Scientist: How does a small helical protein grip a surface that mixes greasy isoleucines and methionines with arginines and exposed backbone? That is the problem at this site on a prolyl 4-hydroxylase alpha subunit domain-containing protein from leotiomyceta.

The target sequence is: MSGPLELSAASHTLSPPTTDATTPNSEQLTTSSLPADQSRFLSTPSPPTCTSTVIDFSTTPLPEYANHFALLISNLLTASECAQLLQLAESTTRPPATWSAAEINIGYGRQMLMREARNCGRIIWDSHAVAQRLMHRIRPHLPAEIVTVQDNARITGYGPVKRGETWRVSRLNERLRFLRYEPGMYFREHCDGCYVTPDGREISWLTVHVYLNGGEEGSEDAASSPCPAEAVQVDGGEVDRDPATATDAQKLRLKGGATRFFSPRLSARDKTCFDVNPRMGACLVFQHKGLVHSGEEVEQGVKYTVRSDVMYEKV

The starting minibinder, 67 residues long, is: SREKKIKKILKKLVFLMMRFNPPEDDPDESEYFKIYKKIKKKLLKELKKFGIKTKEVIEGIYKYFNN

The predicted pose of the binder on its target:
Amino acid sequence: MSGPLELSAASHTLSPPTTDATTPNSEQLTTSSLPADQSRFLSTPSPPTCTSTVIDFSTTPLPEYANHFALLISNLLTASECAQLLQLAESTTRPPATWSAAEINIGYGRQMLMREARNCGRIIWDSHAVAQRLMHRIRPHLPAEIVTVQDNARITGYGPVKRGETWRVSRLNERLRFLRYEPGMYFREHCDGCYVTPDGREISWLTVHVYLNGGEEGSEDAASSPCPAEAVQVDGGEVDRDPATATDAQKLRLKGGATRFFSPRLSARDKTCFDVNPRMGACLVFQHKGLVHSGEEVEQGVKYTVRSDVMYEKV
Amino acid sequence: SREKKIKKILKKLVFLMMRFNPPEDDPDESEYFKIYKKIKKKLLKELKKFGIKTKEVIEGIYKYFNN
Repeated sequence: MSGPLELSAASHTLSPPTTDATTPNSEQLTTSSLPADQSRFLSTPSPPTCTSTVIDFSTTPLPEYANHFALLISNLLTASECAQLLQLAESTTRPPATWSAAEINIGYGRQMLMREARNCGRIIWDSHAVAQRLMHRIRPHLPAEIVTVQDNARITGYGPVKRGETWRVSRLNERLRFLRYEPGMYFREHCDGCYVTPDGREISWLTVHVYLNGGEEGSEDAASSPCPAEAVQVDGGEVDRDPATATDAQKLRLKGGATRFFSPRLSARDKTCFDVNPRMGACLVFQHKGLVHSGEEVEQGVKYTVRSDVMYEKV
Repeated sequence: SREKKIKKILKKLVFLMMRFNPPEDDPDESEYFKIYKKIKKKLLKELKKFGIKTKEVIEGIYKYFNN
């Protein structure tokens, strides 16, 4: 890896976040939609049950990641907050709830779909307010040596270290990337890359990955979820699953869809892995650099997540 | 066809970059990183034969992983 790649600046970083106005306007959400009090949404602390644990990879099948940072926050959001966040995301598309596949821009307005690498739906929503409020909830869980990074090439790469730079957490990337996985959908093995702001002053080195459902086949949603809904509603055929009746499919117990970490080795024989299963309201925070991971195939239900990045600024 | 050939090269490049997505630093000269750079350079050279601007492709693939 050559040094120029950390400024990457130019070449392969996400330097300019898009600039297309193709993403929905985050600051123009009206209060007439379902989440009527967006000005207060997520402005309070996490639930009292919110806890966190730094993942010690030395106790997993992947001890080669022992010096890599990963953190699991449980109950960062409530079930209601997860549902509201998802509703907000879906309200930004036209028509509402339009999930689309990501495509690769290959120049001159040409784009290519590559489901072999990534097969999931996506909504991109820019919201400074929601990102800020999420960060307010996340920041207290970050270890001090992660909040302020100096001389740590494993997080920043070598460039900042060689330049003697100190970087400190500033905020979450306002670009919220929501992902939707139906049964059979997935996101193959990859490492996340950094995002550099257009002015070059902020760079991301941590991924934030919030699970909006899973794990808590819970009392309330289970009560509204049709225990026998599929069997009862189907007299000789499939049930039409529009958004209103999609609650049946969306409320089926999520199976599969783990965030799976893999050995960094290139051996085809190396099948060791470590899974973080989706848990509603949980948040996985981990360093971009070197952690190979996937969104494993969803087997049942629908998996929803939102991703952002922890941005750093030089001090 | 031309389109099929381009897609095949792009697929190899995408999976290579997905897995490695190396940071912008000087690696410790690992054999993995040396192999990565060699393969990437070869694939980009092949794309150039079809008139494709490699800087735009690299940027497009990078954004693809991260959005």

Colleague: It has to cover the nonpolar patches while giving polar groups partners, here using its first and third helices and a loop. All complexes are modelled, and the binding outcomes are predicted from them, not measured. Each round changes the incumbent, the best binder so far.

Scientist: What happens with L10F and M18H? In the first helix, L10 rests on target I106 and M112. M18 lies against target A117, R188 and H190, with a backbone hydrogen bond to C191.

Colleague: Predicted affinity decreases sharply, so the starting design stays. No reliable pose emerges. A bulkier ring at 10 or a polar ring replacing flexible methionine may fit poorly, but either could be responsible.

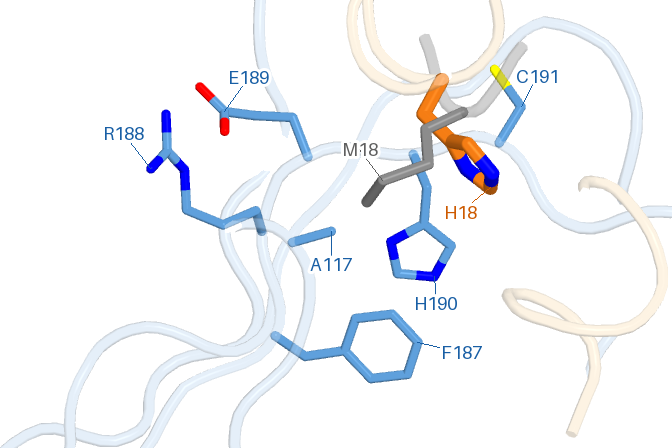
M18H near target A117, R188, H190 and C191, with the old side chain gray, the new one orange and target residues blue. Throughout, dashed lines are the polar contacts of just the one model drawn; the text goes by what most predictions agree on, which may be fewer bonds.

Scientist: And R19E with E56D? R19 hydrogen-bonds to the backbone of target S263 and R265 and touches V292. E56, in the third helix, only grazes target N105, G107 and Y108.

Colleague: Predicted affinity is about level, and neither is kept. In a shifted pose, E19's backbone bonds to target R269 and D56 meets target G107. New contacts may offset those lost.

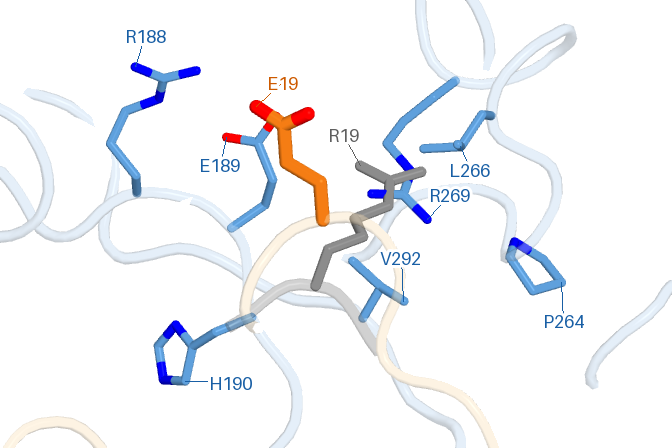
R19E near target P264, L266, R269 and V292.

Scientist: What about P27R in the loop and K63R in the third helix? Neither original residue has a steady target partner.

Colleague: The pair is predicted to bind much as before and is dropped. R63 stays unengaged. R27 sits near the like charge of target K162, a cost perhaps balanced by a new salt bridge from binder D26 to target K289.

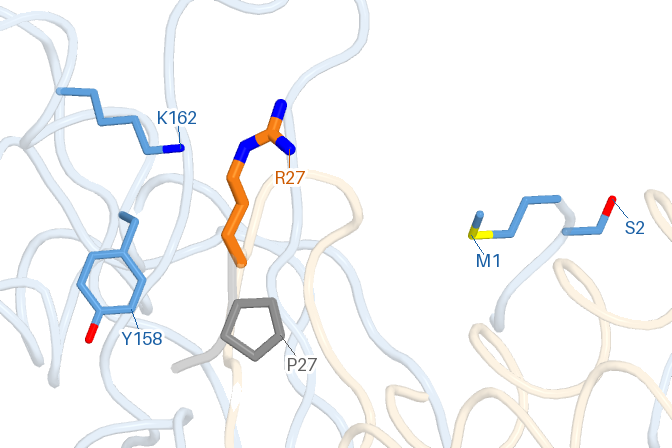
P27R near target Y158 and K162.

Scientist: F33 in the second helix and E59 in the third also lack lasting contacts. How do F33Q and E59S fare?

Colleague: The incumbent stands, with predicted affinity essentially unchanged. The pose moves, but neither new residue engages the target, which probably explains the indifference.

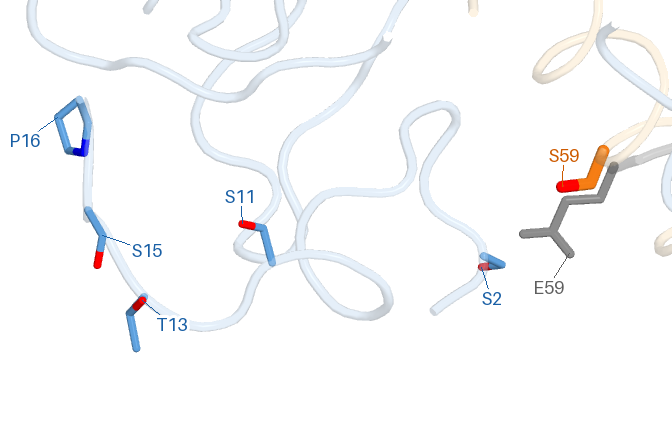
E59S near target S11, T13, S15 and P16.

Scientist: Take K7E and F15Y. K7 leans on target M112, and F15 on target E116, A117 and R188.

Colleague: Predicted binding holds steady, and neither goes forward. The binder resettles, with E7 hardly reaching target M112 and Y15 against target M114. Tyrosine may simply preserve a useful aromatic surface.

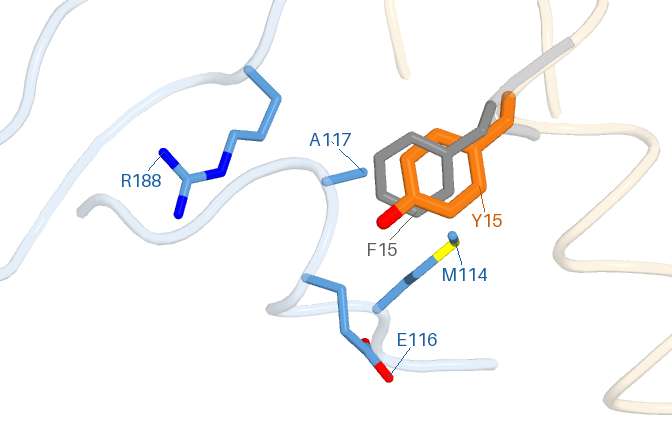
F15Y near target M114, E116, A117 and R188.

Scientist: What of L10I and E59K? L10 covers target I106 and M112, while E59 has no regular partner.

Colleague: There is no real change in predicted affinity, so the incumbent remains. I10 covers the same residues, and K59 stays free. Unlike phenylalanine, isoleucine retains leucine's size as well as its greasiness, which plausibly suits this patch.

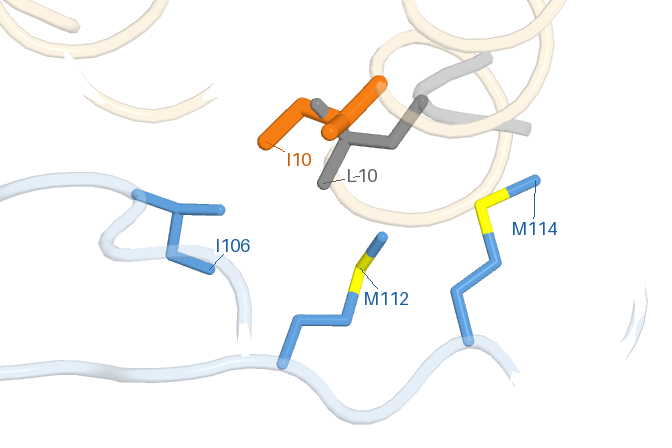
L10I near target I106, M112 and M114.

Scientist: How about E3D and Y64D? E3 forms a salt bridge with target R110. Y64, in the third helix, lies across target A102, E103, I104 and R118, hydrogen-bonding to the M114 backbone and, through its own backbone, to R118.

Colleague: This variant is predicted to bind about as tightly and is set aside. D3 loses the bridge. D64 touches target I104 and N105, bonding to the latter's backbone. As the pose shifts, binder V14 and M18 reach target I106 and I104, possibly compensating for the missing ring.

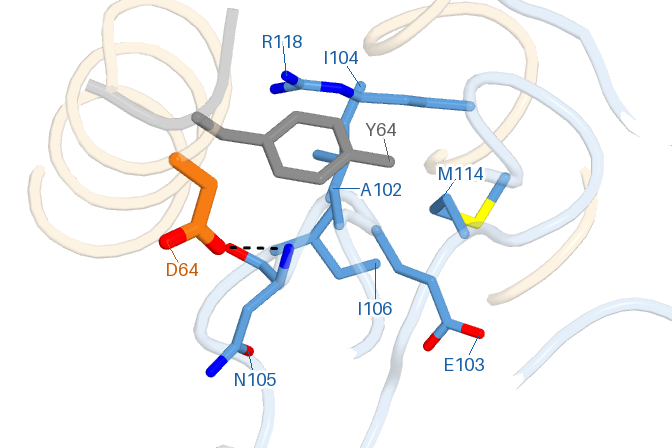
Y64D near target A102, E103, I104, N105 and R118.

Scientist: In the loop, E24 brushes target G159, and D25 touches target Y158 and bonds to its backbone. What do E24Q and D25E do?

Colleague: They leave predicted affinity much the same and are not adopted. Q24 has no steady contact, while the longer E25 forms a salt bridge with target R163, apparently trading one polar interaction for another.

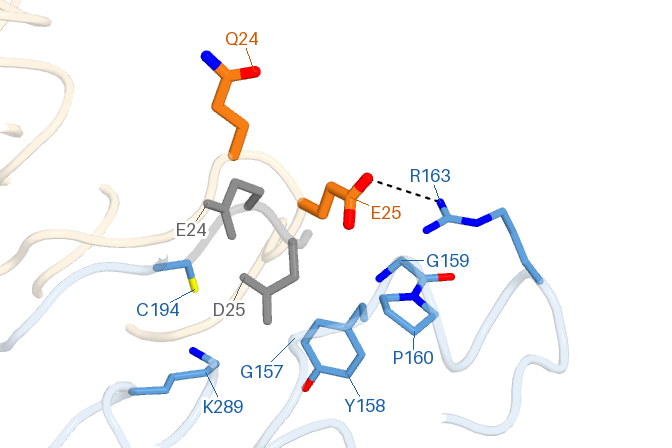
D25E and E24Q near target Y158, G159 and R163.

Scientist: Consider F20E and N67A. F20 rests on target L266, and the backbone of the terminal N67 bonds to target R118 and R122.

Colleague: Again the prediction is roughly a tie, and the incumbent stays. The pose shifts and E20 disengages. A67 keeps the backbone bonds and nestles against target R177, L179 and R307, suggesting those bonds don't need asparagine.

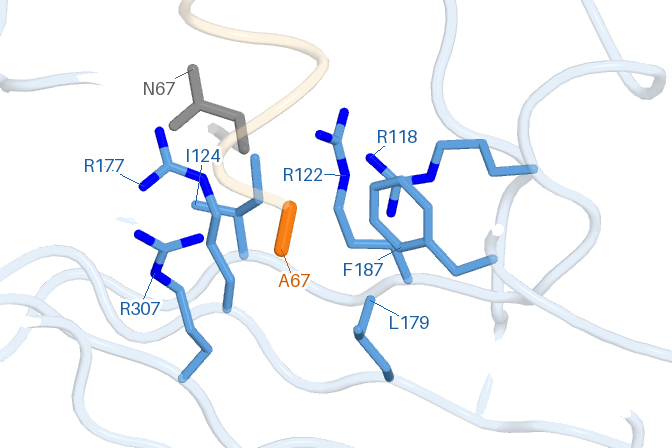
N67A near target R118, R122, R177, L179 and R307.

Scientist: And R19L with D25H? R19 bonds to the target backbone at S263 and R265, and D25 does so at Y158.

Colleague: Predicted affinity barely moves, so both are left behind. In an altered pose, L19 meets target L266 and H25 lies on target Y158. Packing seems able to stand in for those hydrogen bonds.

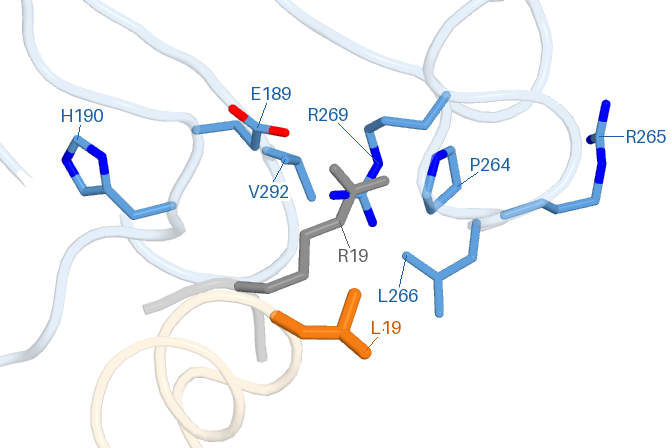
R19L near target R265, L266 and V292.

Scientist: What about I58V and N66L? I58 has no stable target contact. N66 touches target G193 and bonds to its backbone, while its own backbone bonds to target R177.

Colleague: The design is predicted to bind comparably and isn't retained. The pose moves, V58 stays unengaged, and L66 only skims target R118, F187, H190 and R307. The contacts don't explain why losing those bonds costs so little.

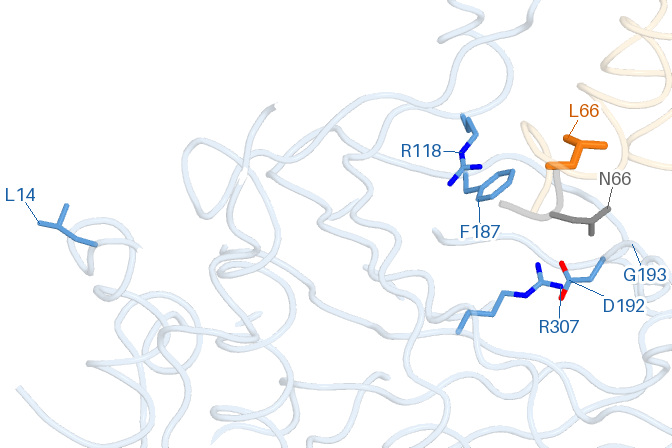
N66L near target R118, F187, G193 and R307.

Scientist: How do L10D and Y62M turn out? L10 sits on target I106 and M112. Y62, in the third helix, touches target G193 and bonds to the C194 backbone.

Colleague: This binder is predicted to bind far more weakly and is discarded. It has no dependable pose. I suspect the charge placed against a greasy patch, since isoleucine is tolerated there, but Y62M may contribute.

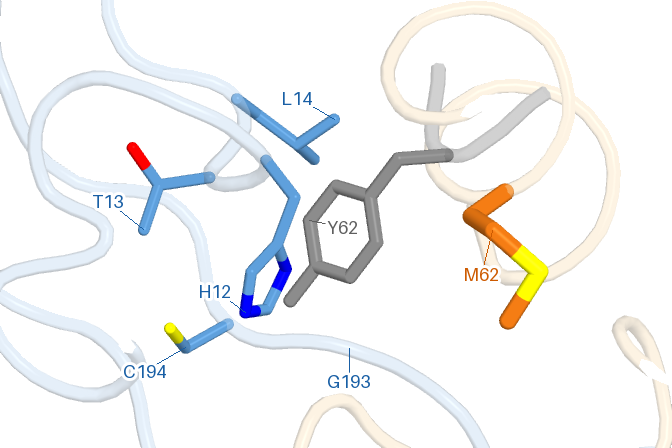
Y62M near target G193 and C194, with the variant laid onto the earlier design's pose.

Scientist: Suppose we make E3W and F33W. E3 pairs with target R110, and F33 has no consistent partner.

Colleague: Predicted affinity stays about where it is, as does the incumbent. Neither tryptophan finds a steady contact, so the extra bulk probably adds nothing. The shifted pose even loses binder L10's usual packing, with no evident penalty.

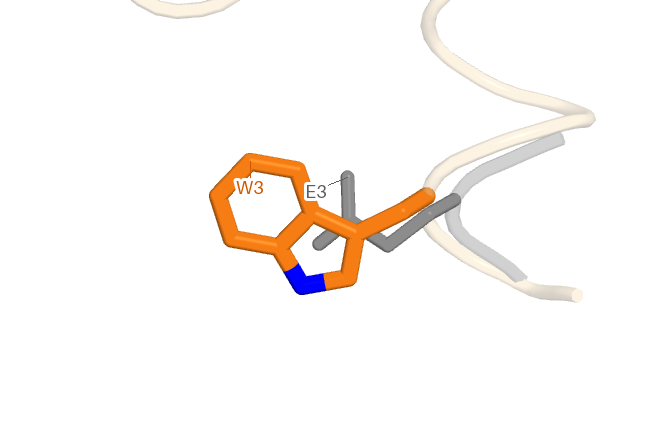
E3W, with the old binder laid onto the new pose and no target residue close enough to draw.

Scientist: What about K53N and Y62R? K53, in a loop, just reaches target Y108. Y62 contacts target G193 and the C194 backbone.

Colleague: Predicted affinity increases, and this becomes the incumbent. Neither new residue holds a steady target contact, but binder P27 now settles against target Y158, G159 and K162. The benefit may be indirect, through loop seating, and can't be assigned to either change.

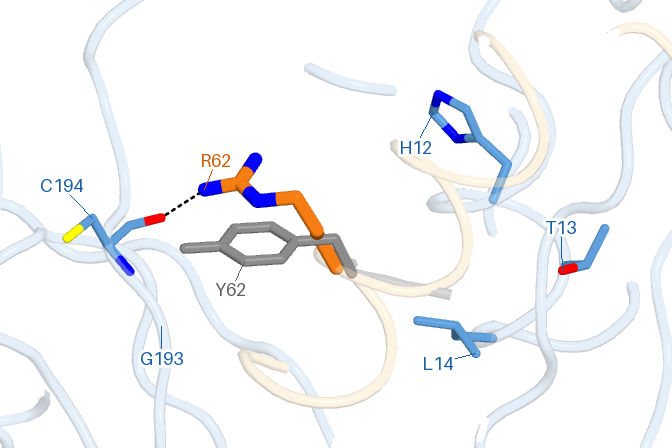
Y62R near target G193 and C194.

Scientist: On that background, what do N21K and P23V do? In the loop, N21 touches target C191 and bonds to its backbone, and P23 now rests on target C194.

Colleague: The variant is predicted to bind more weakly, so neither is carried forward. K21 still touches target C191 but loses the hydrogen bond, and V23 scarcely reaches target Y158. Losing the short amide, proline's rigidity or both may unsettle the loop.

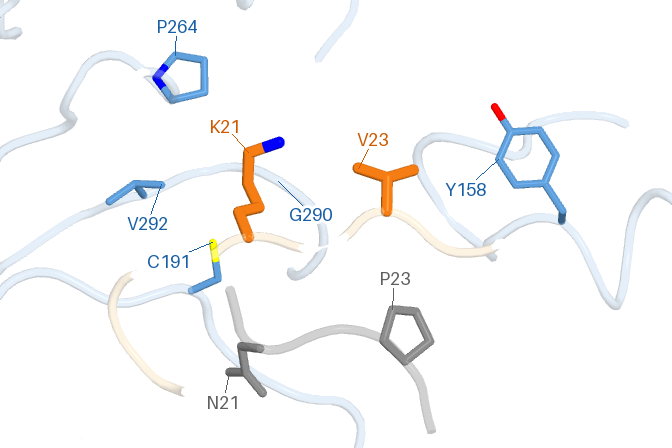
N21K and P23V near target Y158 and C191, with the old binder laid onto the new pose.

Scientist: And Y64F with F65I? Y64 covers target A102, E103, I104 and R118, bonding to R118 and the M114 backbone. F65's backbone bonds to target R307.

Colleague: This pair is predicted to bind more tightly and joins the incumbent. F64 gives up the bond to target M114, keeps the other contacts and adds A117. I65 loses the bond to target R307 but lies against H190. Better nonpolar fit could explain the gain, though the changes aren't separated and aspartate at 64 is tolerated in another pose.

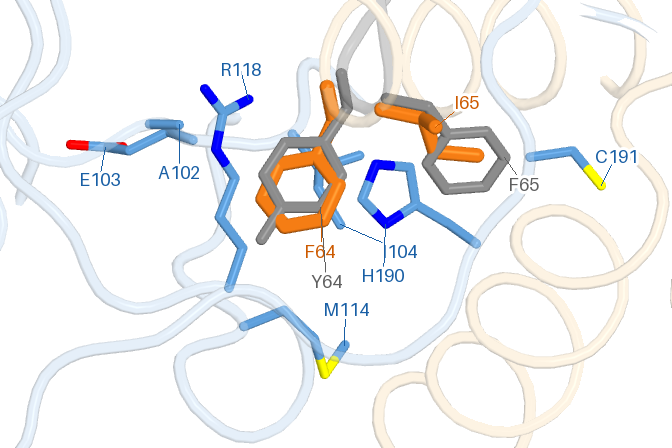
Y64F and F65I near target A102, E103, I104, R118 and H190.

Scientist: Which design comes out best overall?

Colleague: That one, carrying K53N, Y62R, Y64F and F65I. It is predicted to bind far more tightly than the start, with a confidently modelled interface.

Its sequence is: SREKKIKKILKKLVFLMMRFNPPEDDPDESEYFKIYKKIKKKLLKELKKFGINTKEVIEGIRKFINN

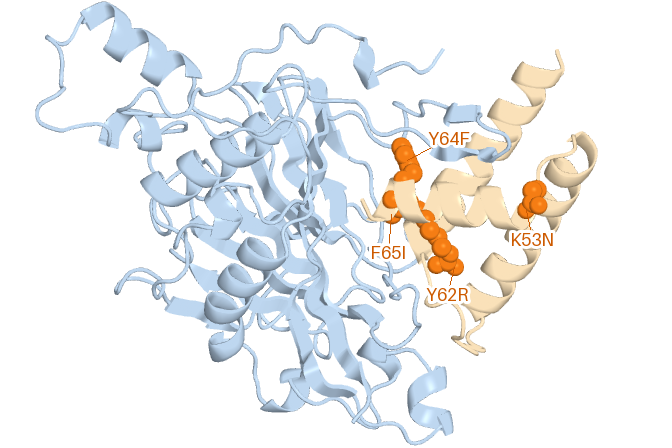
The whole final complex, with the target pale blue, the binder pale orange and side chains that differ from the start as orange spheres.

Scientist: So what does this target want from a binder?

Colleague: The predictions favor a nonpolar face on the first helix: leucine or isoleucine at 10 against target I106 and M112, V14 on target M114, and an aromatic at 15 and methionine at 18 near target A117 and R188. In the loop, they favor keeping N21 bonded to target C191 and P23 beside target C194, with binder D26 and D28 pairing with target K289.

At the binder's tail, they favor F64 over target I104 together with I65 on target H190, while the backbone of binder residues 66 and 67 meets target arginines. The N53 and R62 pair is also favored, and binder positions 3, 19, 25, 33 and 59 look permissive. Because changes come in pairs, the cautions are tentative: avoid charge or a bulky ring at 10, histidine at 18, and replacing N21 and P23 together.